Q: The target is a ribose-phosphate pyrophosphokinase-like domain-containing protein from Vulcanisaeta.

Target sequence: MVGSSLIVAKYLVASFPWSSDVGIDVANALGLTHVVLETKQFPDGESYVRYPVDVSTYDGLILIQRAYPEQNTRLIQAMLAIHAARDLGVKHVHVILPYLPTQGRTGGLGTVSQ

Starting antibody Fv, numbered sequentially along each chain: VH: QVQLVQSGAEVKKPGSSVKVSCKASGGPILLSAISWVRQAPGQGLEWMGWIFPLFDQKNYAQKFQGRVIITADESSNTAYMELNSLKSEDTAVYYCAKTLLYFKNDNGEETPNDGEIWGQGTMVTVSS VL: DIVLTQTPLSLPVSLGDQASISCRSSQSLLDSNGNNFLHWYLQKPGQSPKLLIYKASNRDSGVPDRFSGSGSGTDFTLKISRVEAEDLGVYFCSQDLPNYPETFGAGTKLELK

The predicted pose of the binder on its target:
């Protein structure tokens, strides 16, 4: 082992259904549990997001959301998931927004903290 | 399996700077904690610092504070270590390494999620 | 900084011998959860260090069972039950106790008599 060991708090990986393939890959890479968020779209266009587990037992959350297509809707869903986690007492929320592949470039992962 | 490939050997003059790269493959550097360690010829190992991009965290050993800059570039999947104001005592092989992570699982147990991987090393020679 | 003192600094052996290397820490490496933040590495000539033992006694993947680690707190031992030619090189202990900078022992050179 080189460098400081990360004796880290309990973390959960959560993804939206259309982002679950990335969520599974991230969770496997970090050795963490993965869950898929429950979503509803009401007739007036409002979105509802729910965690399928009790997230209040976790110190941190890694949230996965592809923001394409329908970028505005998906970003709002991510904000709702962040807000819900914070209301439930989760202290650290890290958001991964997978990028779409571009010609001649490999797809990457970007982060938005807090 | 993550692999780390470092940039080639460098010869530097005193007072200059060096920037060593550490390119990851087989996994994103965003999800890796990367440490930098050096070894002067015939000497032991000396930890310099680390970075964990996912958590936006980095730390430097006190000896190198103010002279070392450790960064990561997610788009190129590469970590960097820059050492400024080089002296002859900085002549060493510089290693990057992906460290073990010990997250708690659902049972509250702390187990490593992956193996520790080292780059091949980069010789930096500082001479006048 | 936490100082790790290895003994001996040089350990001449014959193939097939048992070898024993000591690492002593200037302070306890044991946390409240029962973990010892002490690790062992082998560096063969011209190679980068390779992890052998993590948290005092756990063999890393692919490490032969002739390697074993023991000890707790401040005193730790690495043993090789039957030295083979591929085991020659320099052995380092390291510590990474949380909230302390990582440090290494000076190394023990395992070499043929």
């Amino acid at each position: 082992m080189v460098g400081s060991s990360l004796i880290v708090a309990k973390y959960l990986v959560a993804s939206f259904p259309w982002s679950s393939d990335v969520g599974i890959d991230v969770a496997n890479a970090l050795g963490l549990t993965h869950v898929v968020l429950e979503t509803k779209q009401f007739p007036d266009g409002e979105s509802y997001v729910r965690y399928p587990v009790d997230v209040s037992t976790y110190d941190g959350l890694i949230l996965i959301q592809r923001a394409y297509p329908e970028q505005n809707t998906r970003l709002i869903q991510a904000m709702l998931a962040i807000h819900a986690a914070r209301d439930l007492g989760v202290k650290h929320v890290h958001v991964i927004l997978p990028y779409l592949p571009t010609q001649g470039r490999t797809g990457g992962l970007g982060t938005v903290s807090q | 399996q993550v692999q780390l490939v470092q940039s080639g050997a460098e010869v530097k003059k005193p007072g200059s700077s060096v920037k060593v790269s550490c390119k990851a493959s087989g996994g994103p550097i965003l999800l890796s904690a990367i440490s930098w360690v050096r070894q002067a010829p015939g000497q032991g190992l000396e930890w310099m610092g680390w970075i964990f991009p996912l958590f936006d965290q980095k730390n430097y050993a006190q000896k190198f504070q103010g002279r070392v800059i450790i960064t990561a570039d997610e788009s190129s999947n590469t970590a960097y270590m820059e050492l400024n104001s080089l002296k002859s005592e900085d002549t060493a092989v510089y290693y990057c390494a992906k460290t073990l992570l010990y997250f708690k699982n659902d049972n509250g147990e702390e187990t490593p999620n992956d193996g520790e991987i080292w780059g091949q090393g980069t010789m930096v020679t500082v001479s006048s | 900084d936490i100082v790790l003192t290895q003994t001996p600094l040089s350990l001449p052996v014959s193939l097939g011998d048992q070898a024993s290397i000591s690492c002593r820490s200037s302070q306890s490496l044991l946390d409240s959860n029962g973990n010892n933040f002490l690790h062992w590495y082998l560096q063969k000539p011209g190679q980068s260090p390779k992890l052998l033992i993590y948290k005092a006694s756990n063999r890393d993947s692919g490490v032969p069972d002739r390697f074993s680690g023991s000890g707790s707190g401040t005193d730790f031992t690495l043993k090789i039950s039957r030295v083979e030619a591929e085991d020659l090189g320099v052995y380092f202990c390291s510590q990474d106790l949380p909230n302390y900078p990582e440090t290494f022992g000076a190394g023990t050179k395992l070499e043929l008599k």

A: Every structure and binding effect discussed here is a computer prediction, not a measurement.

Q: What happens in the first round, with heavy-chain F52L and L54I?

A: Phe52 rests against target Leu6, and Leu54 against target Ile96. Predicted affinity decreases, and no reliable pose emerges. Both replacements are still hydrophobic, so shape may matter at one or both sites.

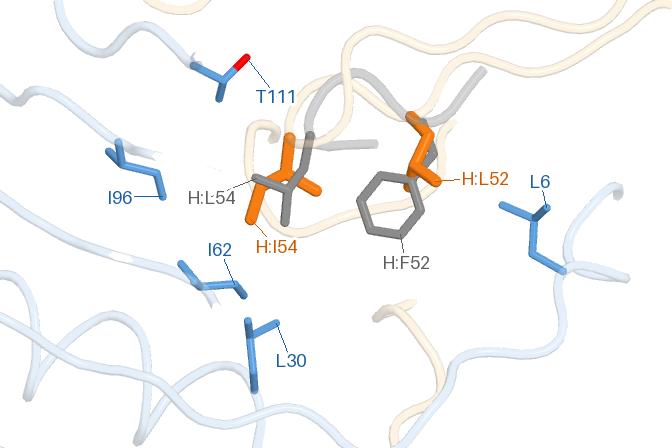
Heavy-chain F52L and L54I near target Leu6 and Ile96, with old side chains gray, new ones orange and target residues blue. Here and below, any dashes link polar atoms that lie close in one sampled model; only those that persist from model to model count as bonds in the text.

Q: What about heavy-chain L54R with E116R?

A: Leu54 touches target Ile96, while Glu116 has no stable contact. Predicted affinity decreases sharply, leaving the binding geometry uncertain. A charge beside nonpolar Ile96 is a plausible cause, though E116R could contribute.

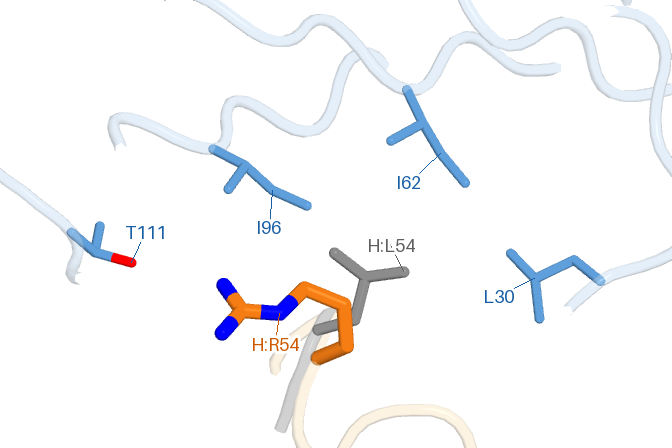
Heavy-chain L54R with target Leu30, Ile62 and Ile96.

Q: And heavy-chain P28T, T99N and F103D, plus light-chain P98R?

A: In the heavy chain, Pro28 meets target Leu109, Thr99 grazes target Ser4, and Phe103 nestles among target Val8, Tyr11, Leu30 and Leu32. Light-chain Pro98 contacts target Ile7. There is a large decrease in predicted affinity, with no dependable pose. Putting aspartate in that hydrophobic cluster looks costly, but the four effects cannot be separated.

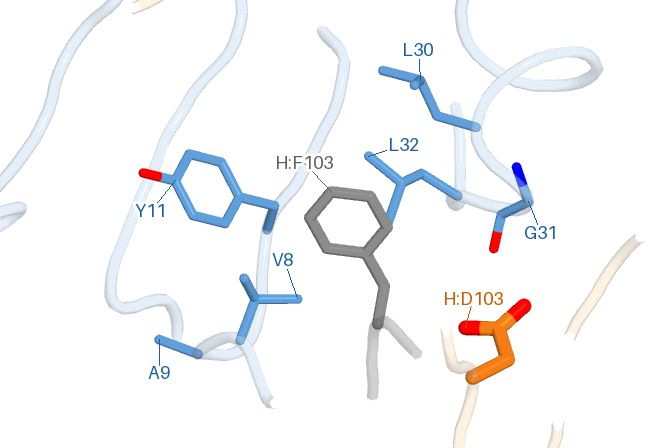
Heavy-chain F103D, laid onto the earlier pose, among target Val8, Tyr11, Leu30 and Leu32.

Q: How do heavy-chain L54E and E116V fare?

A: These again replace the leucine beside target Ile96 and a glutamate with no steady partner. Predicted affinity decreases steeply, and the antibody cannot be placed with confidence. Both charges have now fared badly at position 54, suggesting a preference for nonpolar side chains, although position 116 changes each time too.

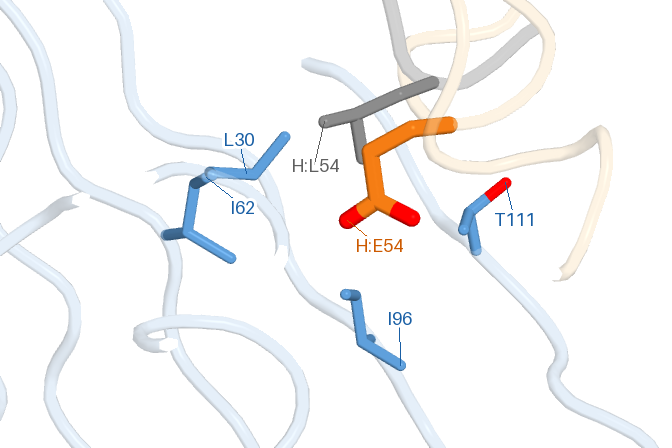
Heavy-chain L54E with target Leu30, Ile62 and Ile96.

Q: What do heavy-chain F55W and F103Y do?

A: Phe55 lies against target Tyr11 and His94, and Phe103 sits in the cluster around target Leu30 and Leu32. The pair decreases predicted affinity. There is no trustworthy pose to inspect, but the larger ring or the added hydroxyl may fit poorly.

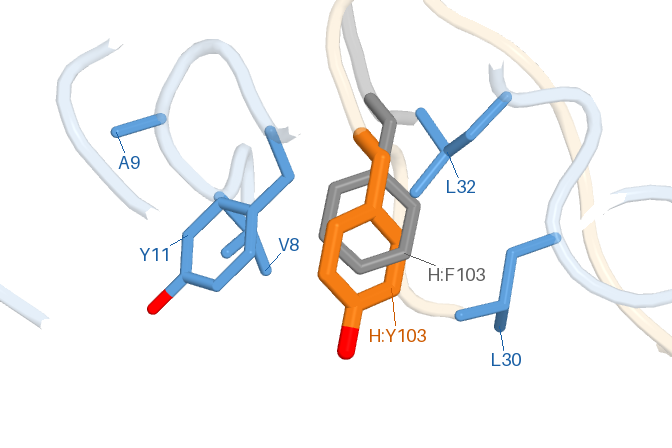
Heavy-chain F103Y among target Val8, Tyr11, Leu30 and Leu32.

Q: And heavy-chain A97W alone?

A: Ala97, at the base of CDR-H3, makes no lasting target contact. Predicted affinity is about the same. Tryptophan finds no partner either, which may explain the result, although heavy-chain Tyr102 and light-chain Phe37 lose touch with target Ile7. The starting design remains the current lead.

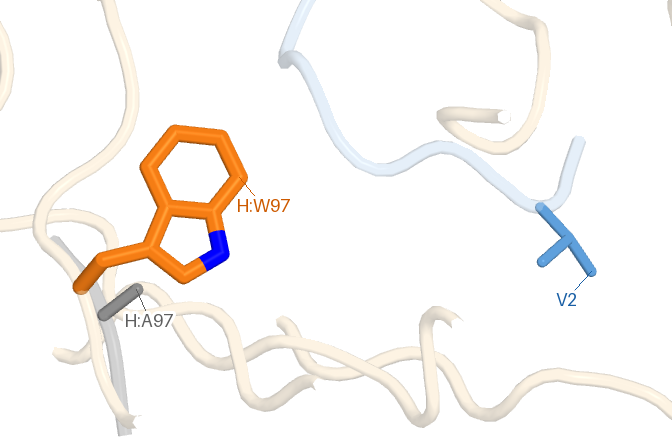
Heavy-chain A97W with target Val2.

Q: What comes of heavy-chain T99L and D106V with light-chain F37W and H39I?

A: Heavy-chain Thr99 brushes target Ser4, and heavy-chain Asp106 hydrogen-bonds to target Tyr58. Light-chain Phe37 leans on target Ile7, and light-chain His39 just reaches target Ser5. Predicted affinity decreases, and the pose is unresolved. Valine's side chain cannot keep the hydrogen bond, but any of the four could be responsible.

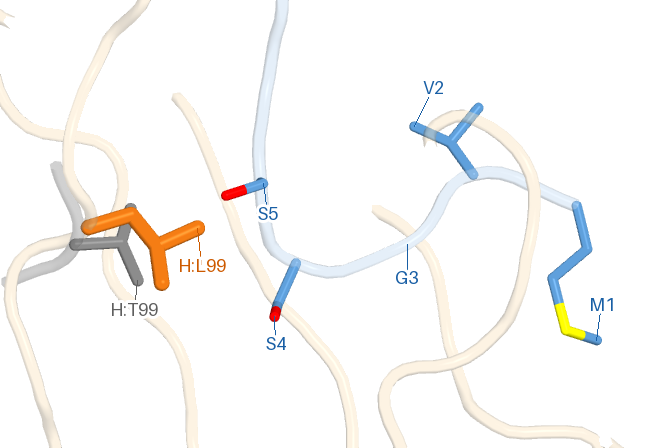
Heavy-chain T99L beside target Met1 through Ser5.

Q: How about heavy-chain D106E and light-chain Y100I?

A: Asp106 has that bond to target Tyr58, while Tyr100 has no consistent contact. Predicted affinity holds roughly steady, so neither mutation is kept. Glutamate preserves the bond, probably because it offers the same carboxylate, and isoleucine stays unengaged. Heavy-chain Phe52 and Tyr102 lose their packing with target Leu6 and Ile7, respectively.

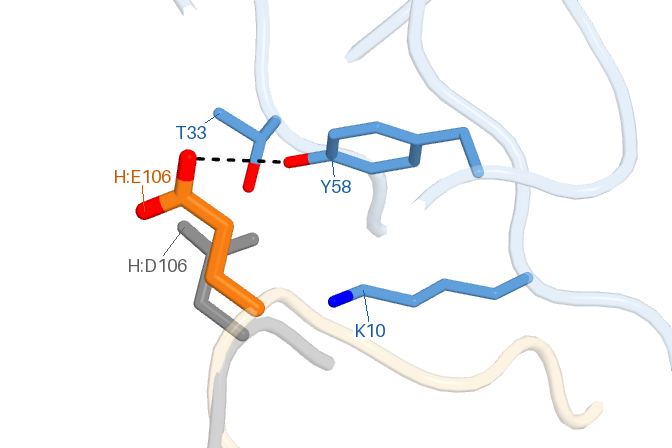
Heavy-chain D106E with target Lys10, Thr33 and Tyr58.

Q: What does heavy-chain S35I do?

A: Ser35, in CDR-H1, has no firm target contact. Predicted affinity hardly moves, and the current lead stands. Isoleucine makes no contact either, so it apparently adds little, while light-chain Phe37 slips off target Ile7.

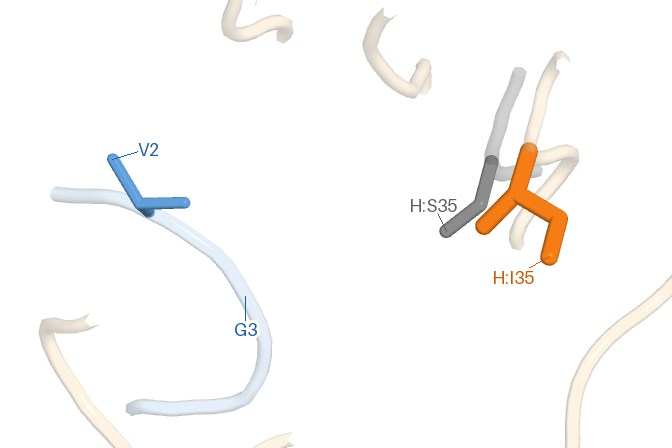
Heavy-chain S35I with target Val2 and Gly3.

Q: And heavy-chain T99E?

A: Thr99 only skims target Ser4. Predicted affinity is essentially unchanged, and the mutation is left behind. Glutamate skims target Val2 instead. Heavy-chain Trp47, Trp50 and Phe103 gain packing on target Met1, Val2 and Leu6, respectively, while other contacts with target Leu6 and Ile7 disappear. The gains and losses may cancel.

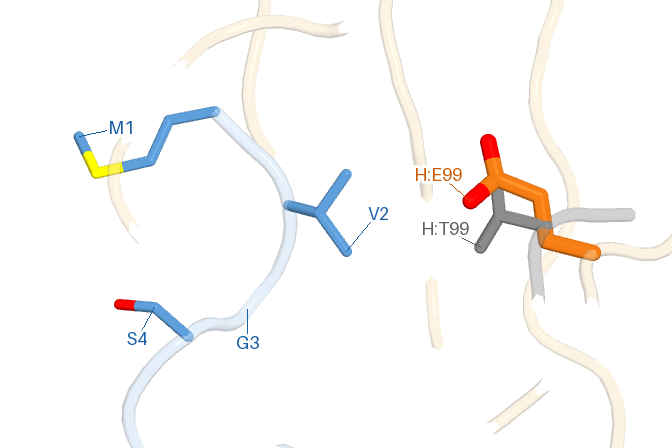
Heavy-chain T99E beside target Met1 through Ser4.

Q: What happens with light-chain D60Y?

A: Asp60, in CDR-L2, has no steady contact with the target. Predicted affinity increases, making this the current lead. Tyrosine has none either, but heavy-chain Phe103 gains a backbone hydrogen bond with target Ile7, and heavy-chain Lys104 and Glu110 settle against target Ala9 and Val8. Heavy-chain Trp50 loses target Leu6, and light-chain Phe37 loses target Ile7. The effect seems indirect, and the contacts do not reveal how it arises.

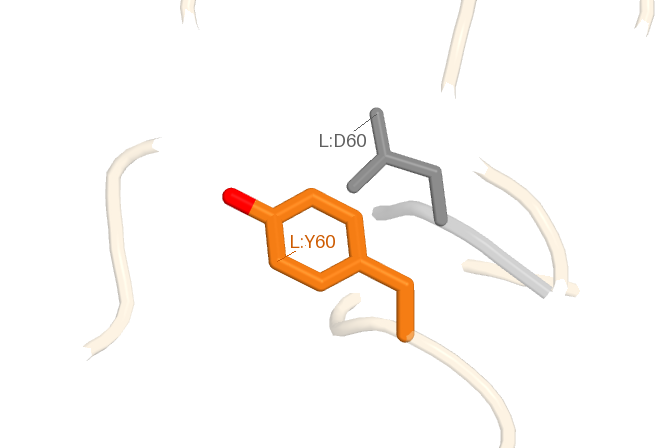
Light-chain D60Y, with no target residue close enough to draw.

Q: What about heavy-chain P28L with light-chain D31Y?

A: Pro28 sits against target Leu109, and Asp31 has no regular partner. Together they increase predicted affinity, and both join D60Y in the current lead. Leu28 keeps the contact with target Leu109, while Tyr31 now reaches target Val8. Either could help by covering more nonpolar surface.

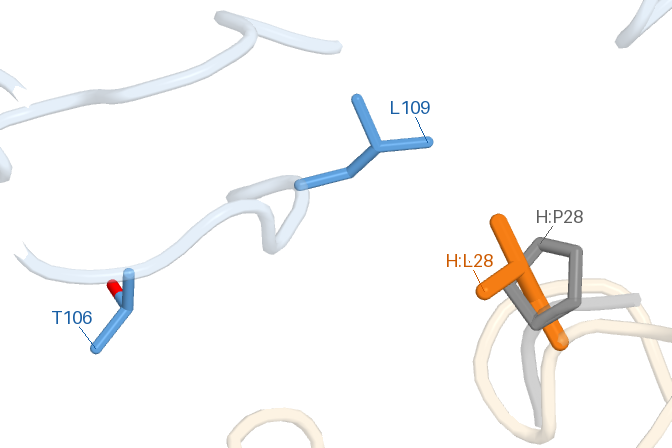
Heavy-chain P28L with target Thr106 and Leu109.

Q: How does a round with heavy-chain S32M and P53R plus light-chain L30V and N99E turn out?

A: Of the old residues, only light-chain Asn99 reaches the target, lightly touching its Met1, Val2 and Gly3. Predicted affinity increases, and all four mutations are carried forward.

Glu99 forms a backbone hydrogen bond with target Met1, bonds to the backbone of target Gly3, Ser4 and Ser5, and also bonds to the Ser5 side chain. Heavy-chain Trp50 engages target Met1 and Val2. Heavy-chain Arg53 grazes target Thr111, and the other two new residues make no steady contact. Heavy-chain Asp106 and Asn113 lose their bonds to target Tyr58 and Ala29. A carboxylate suits the exposed backbone NH groups of the target's N-terminus, so N99E may contribute, but no variant isolates it.

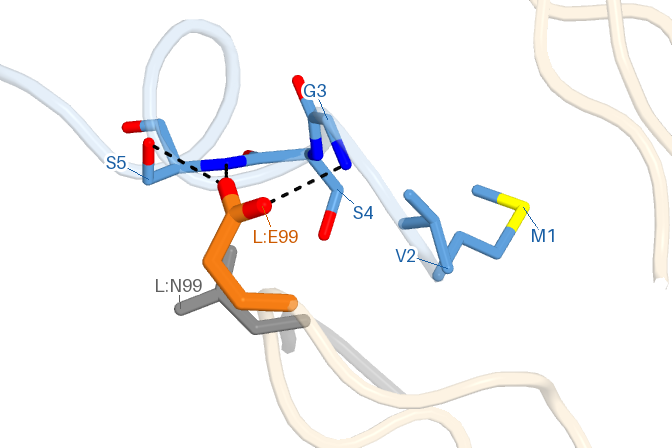
Light-chain N99E beside target Met1 through Ser5.

Q: And heavy-chain L30N with light-chain Y100P?

A: Heavy-chain Leu30 rests on target Leu109 and Thr111. In the current lead, light-chain Tyr100 makes backbone hydrogen bonds with target Met1 and Val2. Predicted affinity decreases, so neither is kept. Asn30 only brushes target Leu109, Pro100 only brushes target Val2, and other contacts shift. Asparagine is a poorer hydrophobic partner, and proline lacks a backbone NH, so either may hurt. The earlier, tolerated Y100I retained that NH and came before these bonds formed.

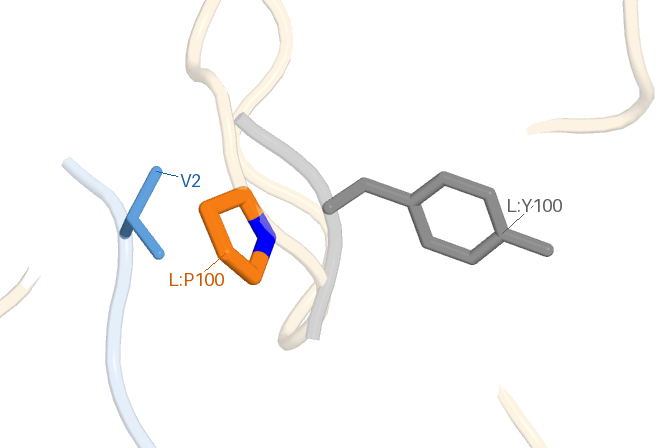
Light-chain Y100P near target Val2, with the old binder laid onto the new pose.

Q: Which design is best overall?

A: It combines heavy-chain P28L, S32M and P53R with light-chain L30V, D31Y, D60Y and N99E. Predicted affinity increases greatly over the start, and the modelled interface is moderately confident.

Its sequence: VH: QVQLVQSGAEVKKPGSSVKVSCKASGGLILLMAISWVRQAPGQGLEWMGWIFRLFDQKNYAQKFQGRVIITADESSNTAYMELNSLKSEDTAVYYCAKTLLYFKNDNGEETPNDGEIWGQGTMVTVSS VL: DIVLTQTPLSLPVSLGDQASISCRSSQSLVYSNGNNFLHWYLQKPGQSPKLLIYKASNRYSGVPDRFSGSGSGTDFTLKISRVEAEDLGVYFCSQDLPEYPETFGAGTKLELK

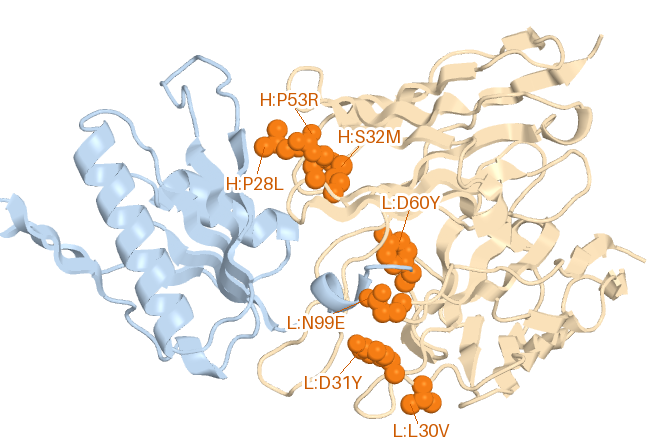
The final complex, with the target pale blue, the binder pale orange and mutated side chains as orange spheres.

Q: So what does this target want from a binder?

A: The predictions favor hydrophobic packing combined with hydrogen bonds along the target's N-terminal stretch. On the heavy chain, that means leucines at 28 and 30 against target Leu109, Leu54 against target Leu30, Ile62 and Ile96, and phenylalanines at 52, 55 and 103 around target Ile7, the latter two also meeting target Tyr11. Light-chain Tyr31, Phe37 and Pro98 cover target Val8.

Target Met1 through Ser5 are held by heavy-chain Trp50, the acidic light-chain Glu99 and the neighboring CDR-L3 backbone. Light-chain Tyr60 is also favored, for unclear reasons.

The predictions argue against charge at heavy-chain 54 or 103, a polar residue at heavy-chain 30, proline at light-chain 100, and even conservative swaps among heavy-chain 52, 54, 55 and 103. Each of these warnings comes from combined mutations, so the blame on any single position remains an inference.